Designing a minibinder against an IclR family transcriptional regulator

The target is an IclR family transcriptional regulator from Alphaproteobacteria, possibly a single domain of it.

Target sequence: MRKQIPLLAATSRALAMLEAVIEDGGASSVSALARKHDVPVATAHRQVATLVSEGFLAPTGGGRHIAGPRLRAILARVDDKQLVTNVAAPLLHRLAARTGAVVQLGTFENDMVTYRIKTGEGANSLFTKVDMQLEAYCSGIGKVLLAHLPQAQRDAYLAGGPFVALTETTITDPADLAHELEQVAKAGYAEDRGEIDPAISCVAVPIRRPDGSVPAAISVSRLRGKGGMKTDAVLAALHTTAAEIEKSCFSS

Starting binder sequence: SKEEYIEKLRELHERGASREELEEAFIEMIDAGFTLKELRKAIADVGIKDKELVRFAWFEVNKRR

Computed backbone of the complex, before any changes:
Amino acid sequence: MRKQIPLLAATSRALAMLEAVIEDGGASSVSALARKHDVPVATAHRQVATLVSEGFLAPTGGGRHIAGPRLRAILARVDDKQLVTNVAAPLLHRLAARTGAVVQLGTFENDMVTYRIKTGEGANSLFTKVDMQLEAYCSGIGKVLLAHLPQAQRDAYLAGGPFVALTETTITDPADLAHELEQVAKAGYAEDRGEIDPAISCVAVPIRRPDGSVPAAISVSRLRGKGGMKTDAVLAALHTTAAEIEKSCFSS
Amino acid sequence: SKEEYIEKLRELHERGASREELEEAFIEMIDAGFTLKELRKAIADVGIKDKELVRFAWFEVNKRR
């Protein structure tokens, strides 16, 4: 108890009211929330009015409130996909140097993979580009990201075909794709076996949050049939790098 | 309209148009604002199975990024 810093009770209570309104989902009036949380009704109204004035809440009518524009702007700036991308960049550059291969990081938005990092010797000869969007069903990064979506999102993706063949090895049947994603989740990695470009293969692994959700995936891409590191060695290097990124982003 | 572009693609495919003609039709569709998802659906609905042509359409969409 020797190093305690006194807390600002009014700040703590205002933050608690903000949380209560957000958790309620805008279903209850301020008066109802005050009673539920044992807060004097006049105090609750002043707390909510302050949060509205500061842009953290917005009224929707009937004494109800939702997240305000300032809160939404703050949330947009704390997207941990960007944090993961920033932390990953130097680590992926080193991985590319060690493997002699193209190394990439991707995230999942709008049913597509967004490539955030691409590095390594020969990177310019691959079809992918930073900020390019790629089909998720046929990429190693995409299959990792799909496999780790919440079930409802994954089911919606699988229902949202058609999945067209880009090569002879592209998985196009939704049931076969579902089985592939199940195997990816069990194995903890995915392969692209020439499913976009018959000359290119890749191995991808997830970057995990502490709760097990996956904001990003990283991959090594190589020309098929070329000599080099064995798949097991590439996978071990990817898992080691992923663990390092996770520790830097989410540790403590 | 987008429906008109899809019907043109269908007519070209059904009459056995050349790959170059189908590629040009895809470029017109992309220039008209078709997304990759909309192109996938059109390709599937029309019944185009030429994988090189499908990859052409995919890469052309991404070139306009």

All structures and outcomes here are computed rather than measured, so every effect on binding is a prediction.

1. What does Asp45→Ser do, at a position in the binder's helix 3 with no steady target contact? The variant ranks about level with the start and is not kept. Ser45 makes no steady contact either. Elsewhere, binder Arg40 gains packing against target Pro162, while binder Trp58 loses target Phe127 and Met132.

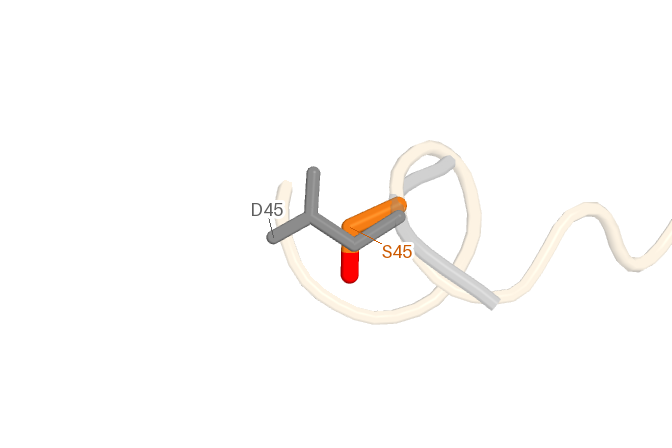
Asp45→Ser, with the old side chain gray and the new one orange; target residues, blue in close-ups, are too distant to be drawn here. Here and below, any dashes link polar atoms that lie close in one sampled model; the text follows the consensus of the predictions, so the two can differ.

2. How does Lys37→Ser fare, replacing a helix 3 lysine that forms a salt bridge with target Asp111? It ranks lower than the start, and the binder can no longer be placed reliably on the target. A short serine may give less support than lysine here, though that does not prove the salt bridge is required.

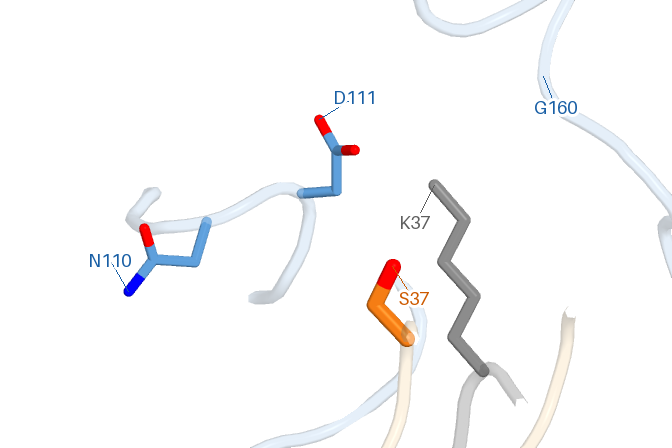
Lys37→Ser with target Asn110, Asp111 and Gly160.

3. What follows from Val54→Leu/Asn62→Lys in helix 4, where the valine rests against target Val164 and the asparagine against target Met132? The pair ranks lower. Its docking is uncertain. Leucine may crowd the valine's space, or lysine's charge may suit the methionine poorly, but the effects cannot be separated.

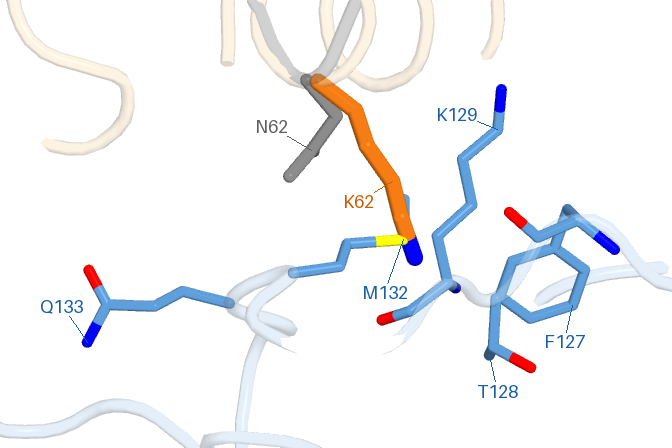
Asn62→Lys, laid onto the earlier design's pose, with target Phe127, Lys129, Met132 and Gln133.

4. What about Lys37→Tyr/Arg55→Ile? Binder Lys37 pairs with target Asp111, while binder Arg55 lies against target Leu166 and hydrogen-bonds to its backbone. The result is a lower rank than the start. No dependable arrangement emerges, perhaps because both positive charges are gone and isoleucine's side chain cannot donate a hydrogen bond.

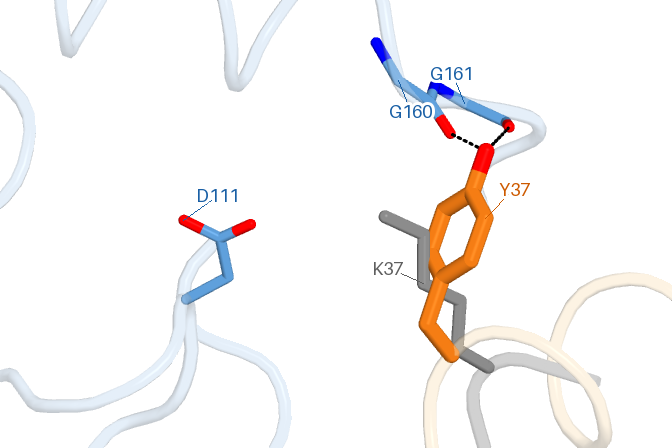
Lys37→Tyr with target Asp111, Gly160 and Gly161.

5. Where does Lys37→His/Trp58→His land? The lysine bridges to target Asp111, and the helix 4 tryptophan covers target Phe127, Met132, Leu134 and Glu135. The rank is essentially unchanged, so the start stays. His37 grazes target Gly160 and Gly161, and His58 meets target Leu134, Glu135 and Leu166. New packing of binder Arg40 on target Pro162 and binder Arg65 on target Gln133 may offset what is lost.

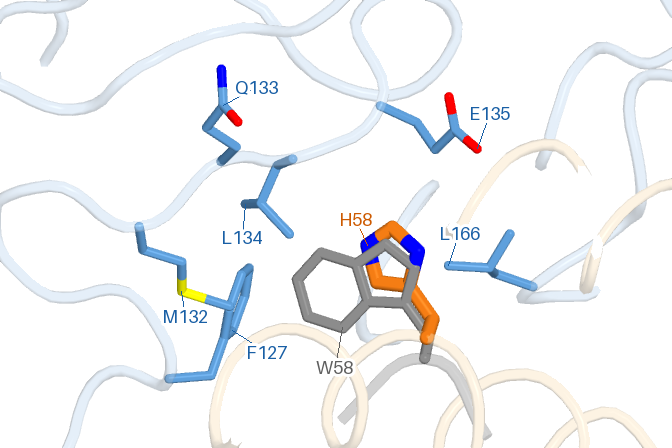
Trp58→His with target Phe127, Met132, Leu134, Glu135 and Leu166.

6. What happens with Leu36→Lys/Asn62→Val, when the leucine sits against target Met112 and Glu135 and the asparagine against target Met132? This variant ranks lower. Its position on the target is unresolved. Lysine could in principle pair with Glu135, but may serve the nonpolar Met112 less well, and valine's branching is often unfavorable in a helix.

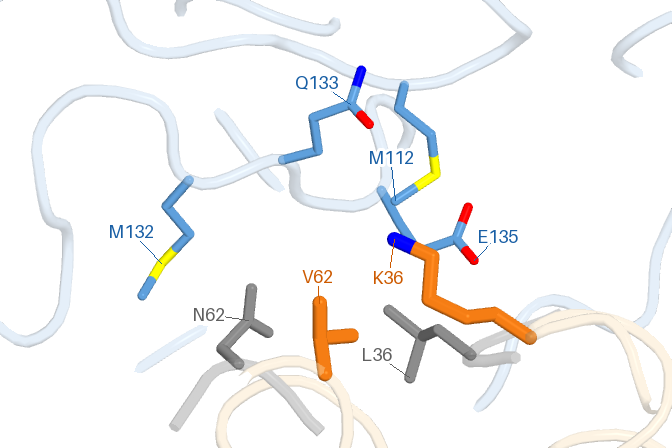
Leu36→Lys/Asn62→Val with target Met112, Met132, Gln133 and Glu135.

7. How does the binder respond to Arg55→Val/Arg65→Glu? Arg55 holds target Leu166 through packing and a backbone hydrogen bond, whereas the terminal Arg65 has no lasting contact. It ranks lower than the start. With no trustworthy placement, the cause stays open: losing Arg55's contacts is plausible, but the charge reversal at position 65 may also matter.

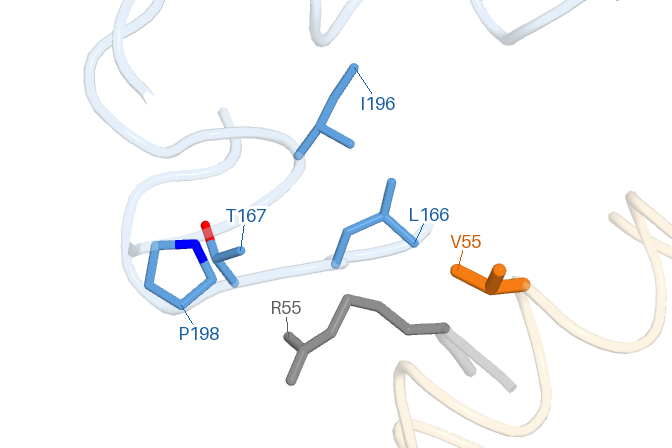
Arg55→Val with target Leu166, Thr167, Ile196 and Pro198.

8. What is the effect of Lys51→Trp? This helix 4 lysine lies along the target loop from Ala165 to Glu168 and forms a salt bridge with Glu168. The variant ranks about the same and is set aside. Trp51 covers target Leu166, Thr167 and Glu168, while binder Leu36 loses target Glu135 and binder Lys37 loses its bridge to target Asp111. Packing by the broad ring may compensate for the missing charge pairs.

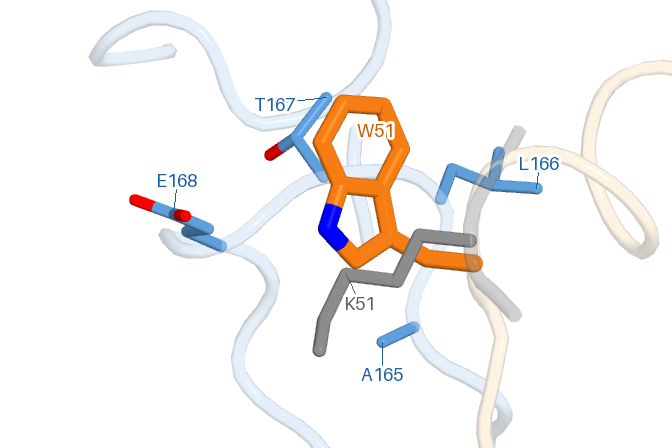
Lys51→Trp with target Ala165, Leu166, Thr167 and Glu168.

9. What comes of Lys51→His/Lys63→Arg, which changes that same loop-facing lysine and another with no steady contact? It ranks higher and becomes the best design so far. His51 keeps the packing along target Ala165 to Glu168 without the salt bridge, and Arg63 just brushes target Lys129. Binder Trp58 gains target Leu166 and Ile196, while binder Lys37 loses its bridge to target Asp111. Better nonpolar packing may explain the gain, but neither mutation can take sole credit.

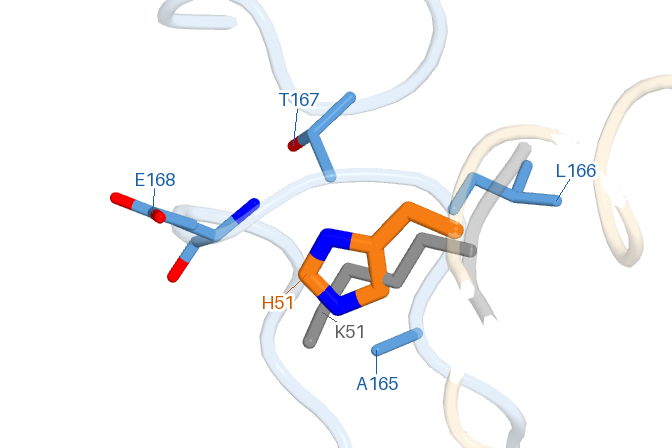
Lys51→His with target Ala165, Leu166, Thr167 and Glu168.

10. How does Val54→Ile/Arg55→His compare with this new design? The valine lightly touches target Val164, Ala165 and Leu166, and the arginine still packs and hydrogen-bonds at Leu166. The pair ranks lower. Ile54 touches just as lightly, while His55 instead bonds to the backbone of target Ile196 and rests on target Asp197. Binder His51 also loses Leu166, although binder Lys37 regains its salt bridge. A looser hold on Leu166 is the likely cost.

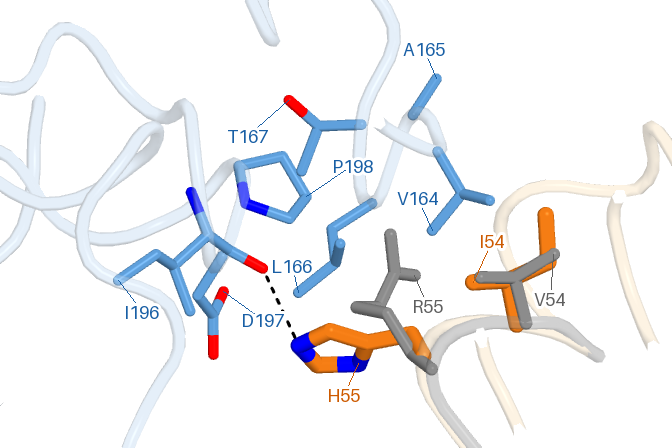
Val54→Ile/Arg55→His with target Val164, Ala165, Leu166, Ile196 and Asp197.

11. What does Val54→Trp alone do to that light contact with target Val164 to Leu166? It ranks lower than the best design so far. Trp54 packs against target Glu135, Val164 and Leu166, and binder Arg40, Arg55 and Arg65 gain contacts with target Pro162, Ile196 and Gln133, respectively. However, binder Leu36 and Arg40 lose their packing on Glu135, and binder Trp58 loses Leu166. The large ring seems to win its place at its neighbors' expense.

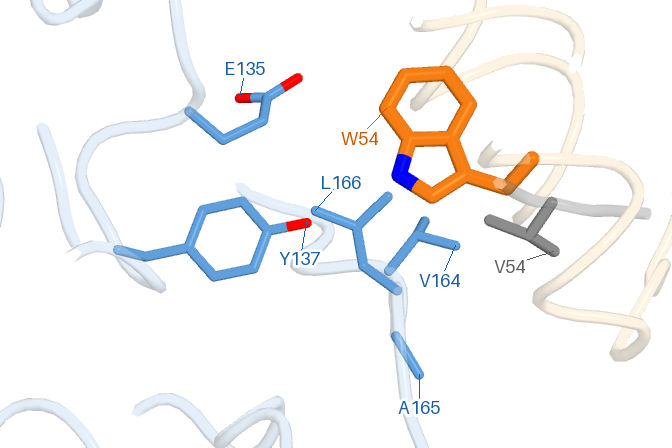
Val54→Trp with target Glu135, Tyr137, Val164 and Leu166.

12. Where does Trp58→Phe/Asn62→His land? The tryptophan now contacts target Leu134, Glu135, Leu166 and Ile196, and the asparagine contacts target Met132. The variant ranks higher, and both mutations are carried forward. Phe58 sits against target Glu135, Val164 and Leu166, and His62 keeps Met132. Binder Val54 now packs against Leu166, and binder Phe59 reaches Ile196. The smaller ring at 58 may let its neighbors settle closer, though His62 could contribute too.

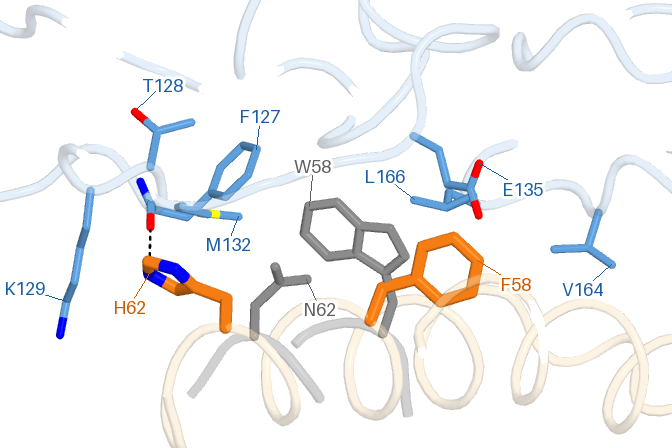
Trp58→Phe/Asn62→His with target Phe127, Met132, Glu135, Val164 and Leu166.

13. What happens with Leu36→Ile/Phe59→Val, when the leucine meets target Met112 and the phenylalanine spans target Phe127 and Ile196? This one ranks lower than the best design so far. Ile36 retains Met112, but Val59 reaches only Phe127. Valine is probably too short to join the two nonpolar residues, although an effect of isoleucine cannot be excluded.

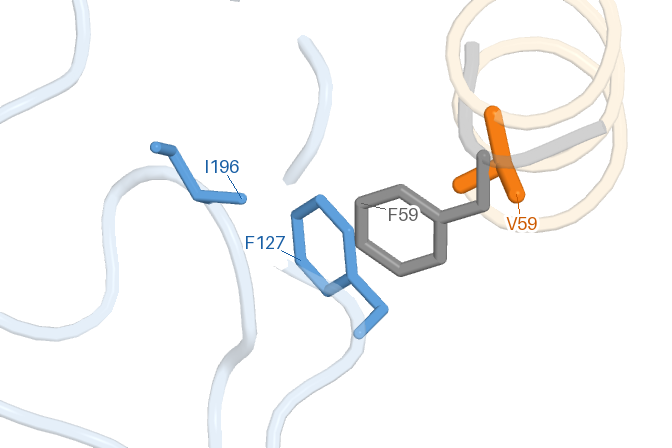
Phe59→Val with target Phe127 and Ile196.

14. What does Asp45→Ser do in the current design, where the aspartate still lacks a steady target contact? Here it ranks higher and is kept. Ser45 has no steady partner either, and the only gain is binder Arg40 packing against target Phe163. The contacts do not clearly explain why the same mutation was neutral in the starting design; its effect appears to depend on the surrounding sequence.

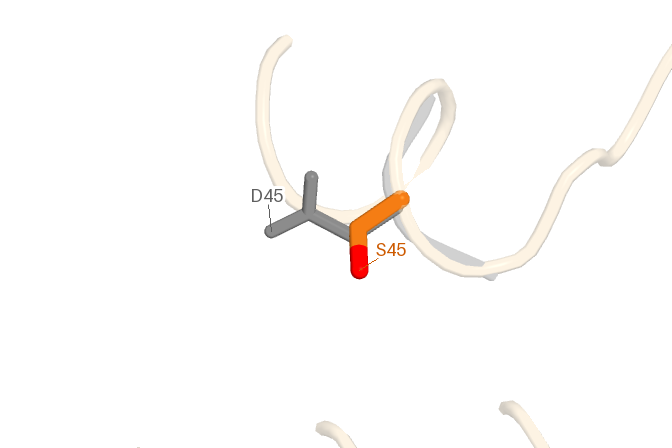
Asp45→Ser, with no target residue near enough to be drawn.

15. How does His51→Asn/His62→Tyr fare? Binder His51 lines target Ala165 to Glu168, and binder His62 now rests on target Met132 and Gln133, hydrogen-bonding to the latter's backbone. The variant ranks lower. Asn51 no longer reaches Glu168, and Tyr62 packs against target Phe127, Met132 and Leu134 without the hydrogen bond. Binder Leu36 loses Leu134, and binder Arg40 loses target Phe163. Histidine's compact polar ring may fit one or both sites better.

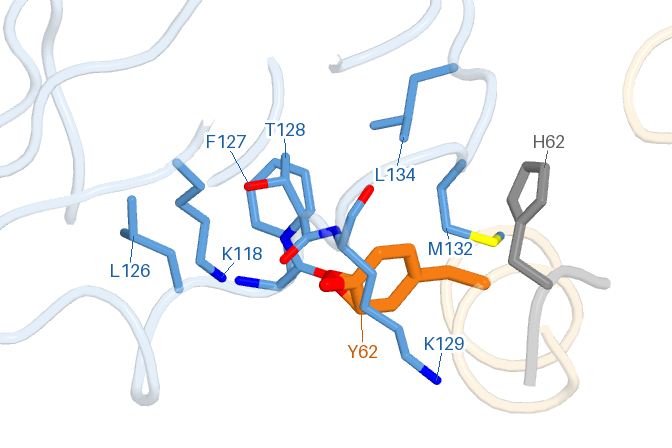
His62→Tyr with target Phe127, Lys129, Met132 and Leu134.

16. What about Ile27→Val, at a helix 2 position with no lasting target contact? The rank holds about level, and the mutation is not kept. Val27 also has no steady contact, so the interface probably does not feel the trimmed side chain.

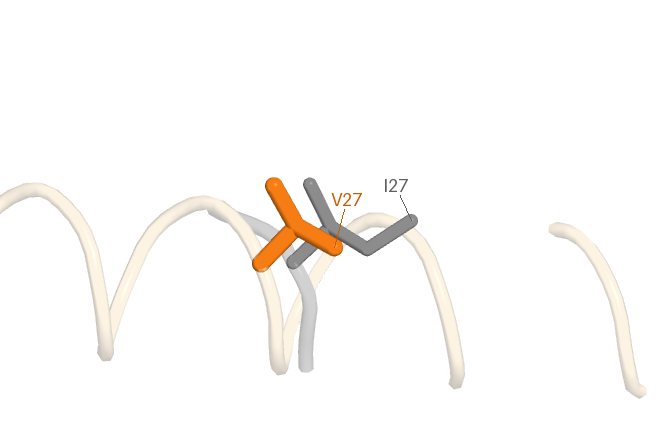
Ile27→Val, with no target residue near enough to be drawn.

17. What follows from Arg40→Pro/Arg55→Lys? Binder Arg40 packs against target Glu135, Tyr137, Phe163 and Val164, forms a salt bridge with Glu135, and hydrogen-bonds to the backbone of target Gly160 and Pro162. Binder Arg55 packs and hydrogen-bonds at target Leu166. The variant ranks far lower. No reliable docking remains. Proline cannot reproduce arginine's polar contacts and may distort helix 3, making it the likelier cause, but Lys55 is not tested separately.

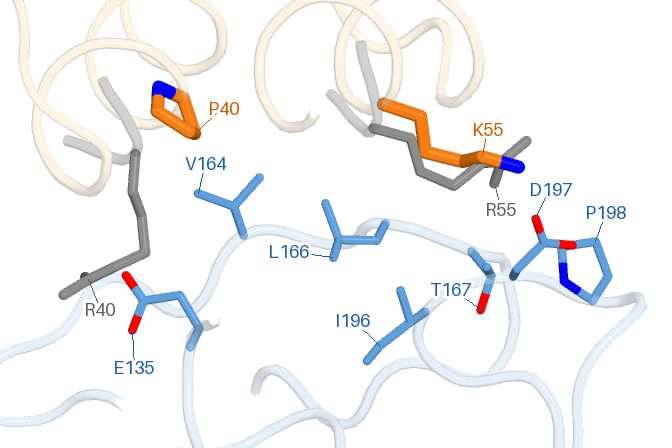
Arg40→Pro/Arg55→Lys with target Glu135, Val164, Leu166 and Ile196.

The best design overall is variant 14, carrying Asp45→Ser/Lys51→His/Trp58→Phe/Asn62→His/Lys63→Arg. It ranks far higher than the start, and its interface is predicted with confidence.

Final binder sequence: SKEEYIEKLRELHERGASREELEEAFIEMIDAGFTLKELRKAIASVGIKDHELVRFAFFEVHRRR

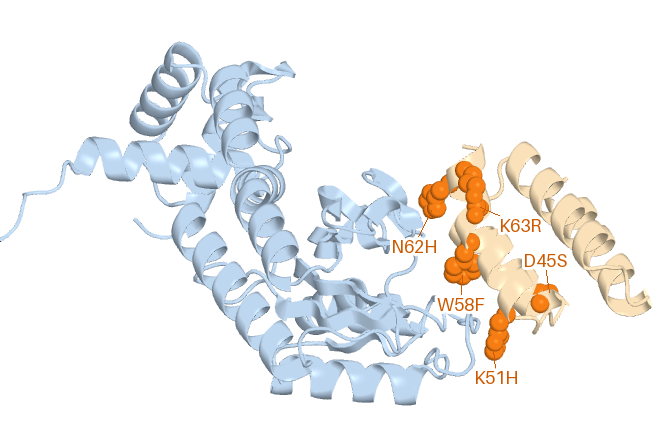
The whole final complex, with the target pale blue, the binder pale orange and the side chains that differ from the start as orange spheres.

The predictions favor a binder that meets this target with helices 3 and 4. On helix 3, they favor Arg40, which pairs with target Glu135 and bonds to the backbone of the nearby loop. Nonpolar Leu36, Ile43 and Ala44 support it against target Met112, Val164 and Pro162, respectively. Lys37 is retained, though its salt bridge to target Asp111 appears dispensable. Ser45 is favored only in the later sequence, without contacting the target steadily.

On helix 4, the predictions favor surrounding target Leu166 with compact His51, small Val54, hydrogen-bonding Arg55 and aromatic Phe58. Binder Phe59 spans target Phe127 and Ile196, and binder His62 combines packing on target Met132 with a bond to the backbone of target Gln133. His51 is supported only together with Arg63, and Phe58 only together with His62.

The predictions disfavor serine at binder position 37 and tryptophan at 54. On the less certain evidence of paired mutations, they also argue against other enlargements of Val54, replacing Arg55, shortening Phe59, putting a positive charge at 36 and, above all, placing proline at 40.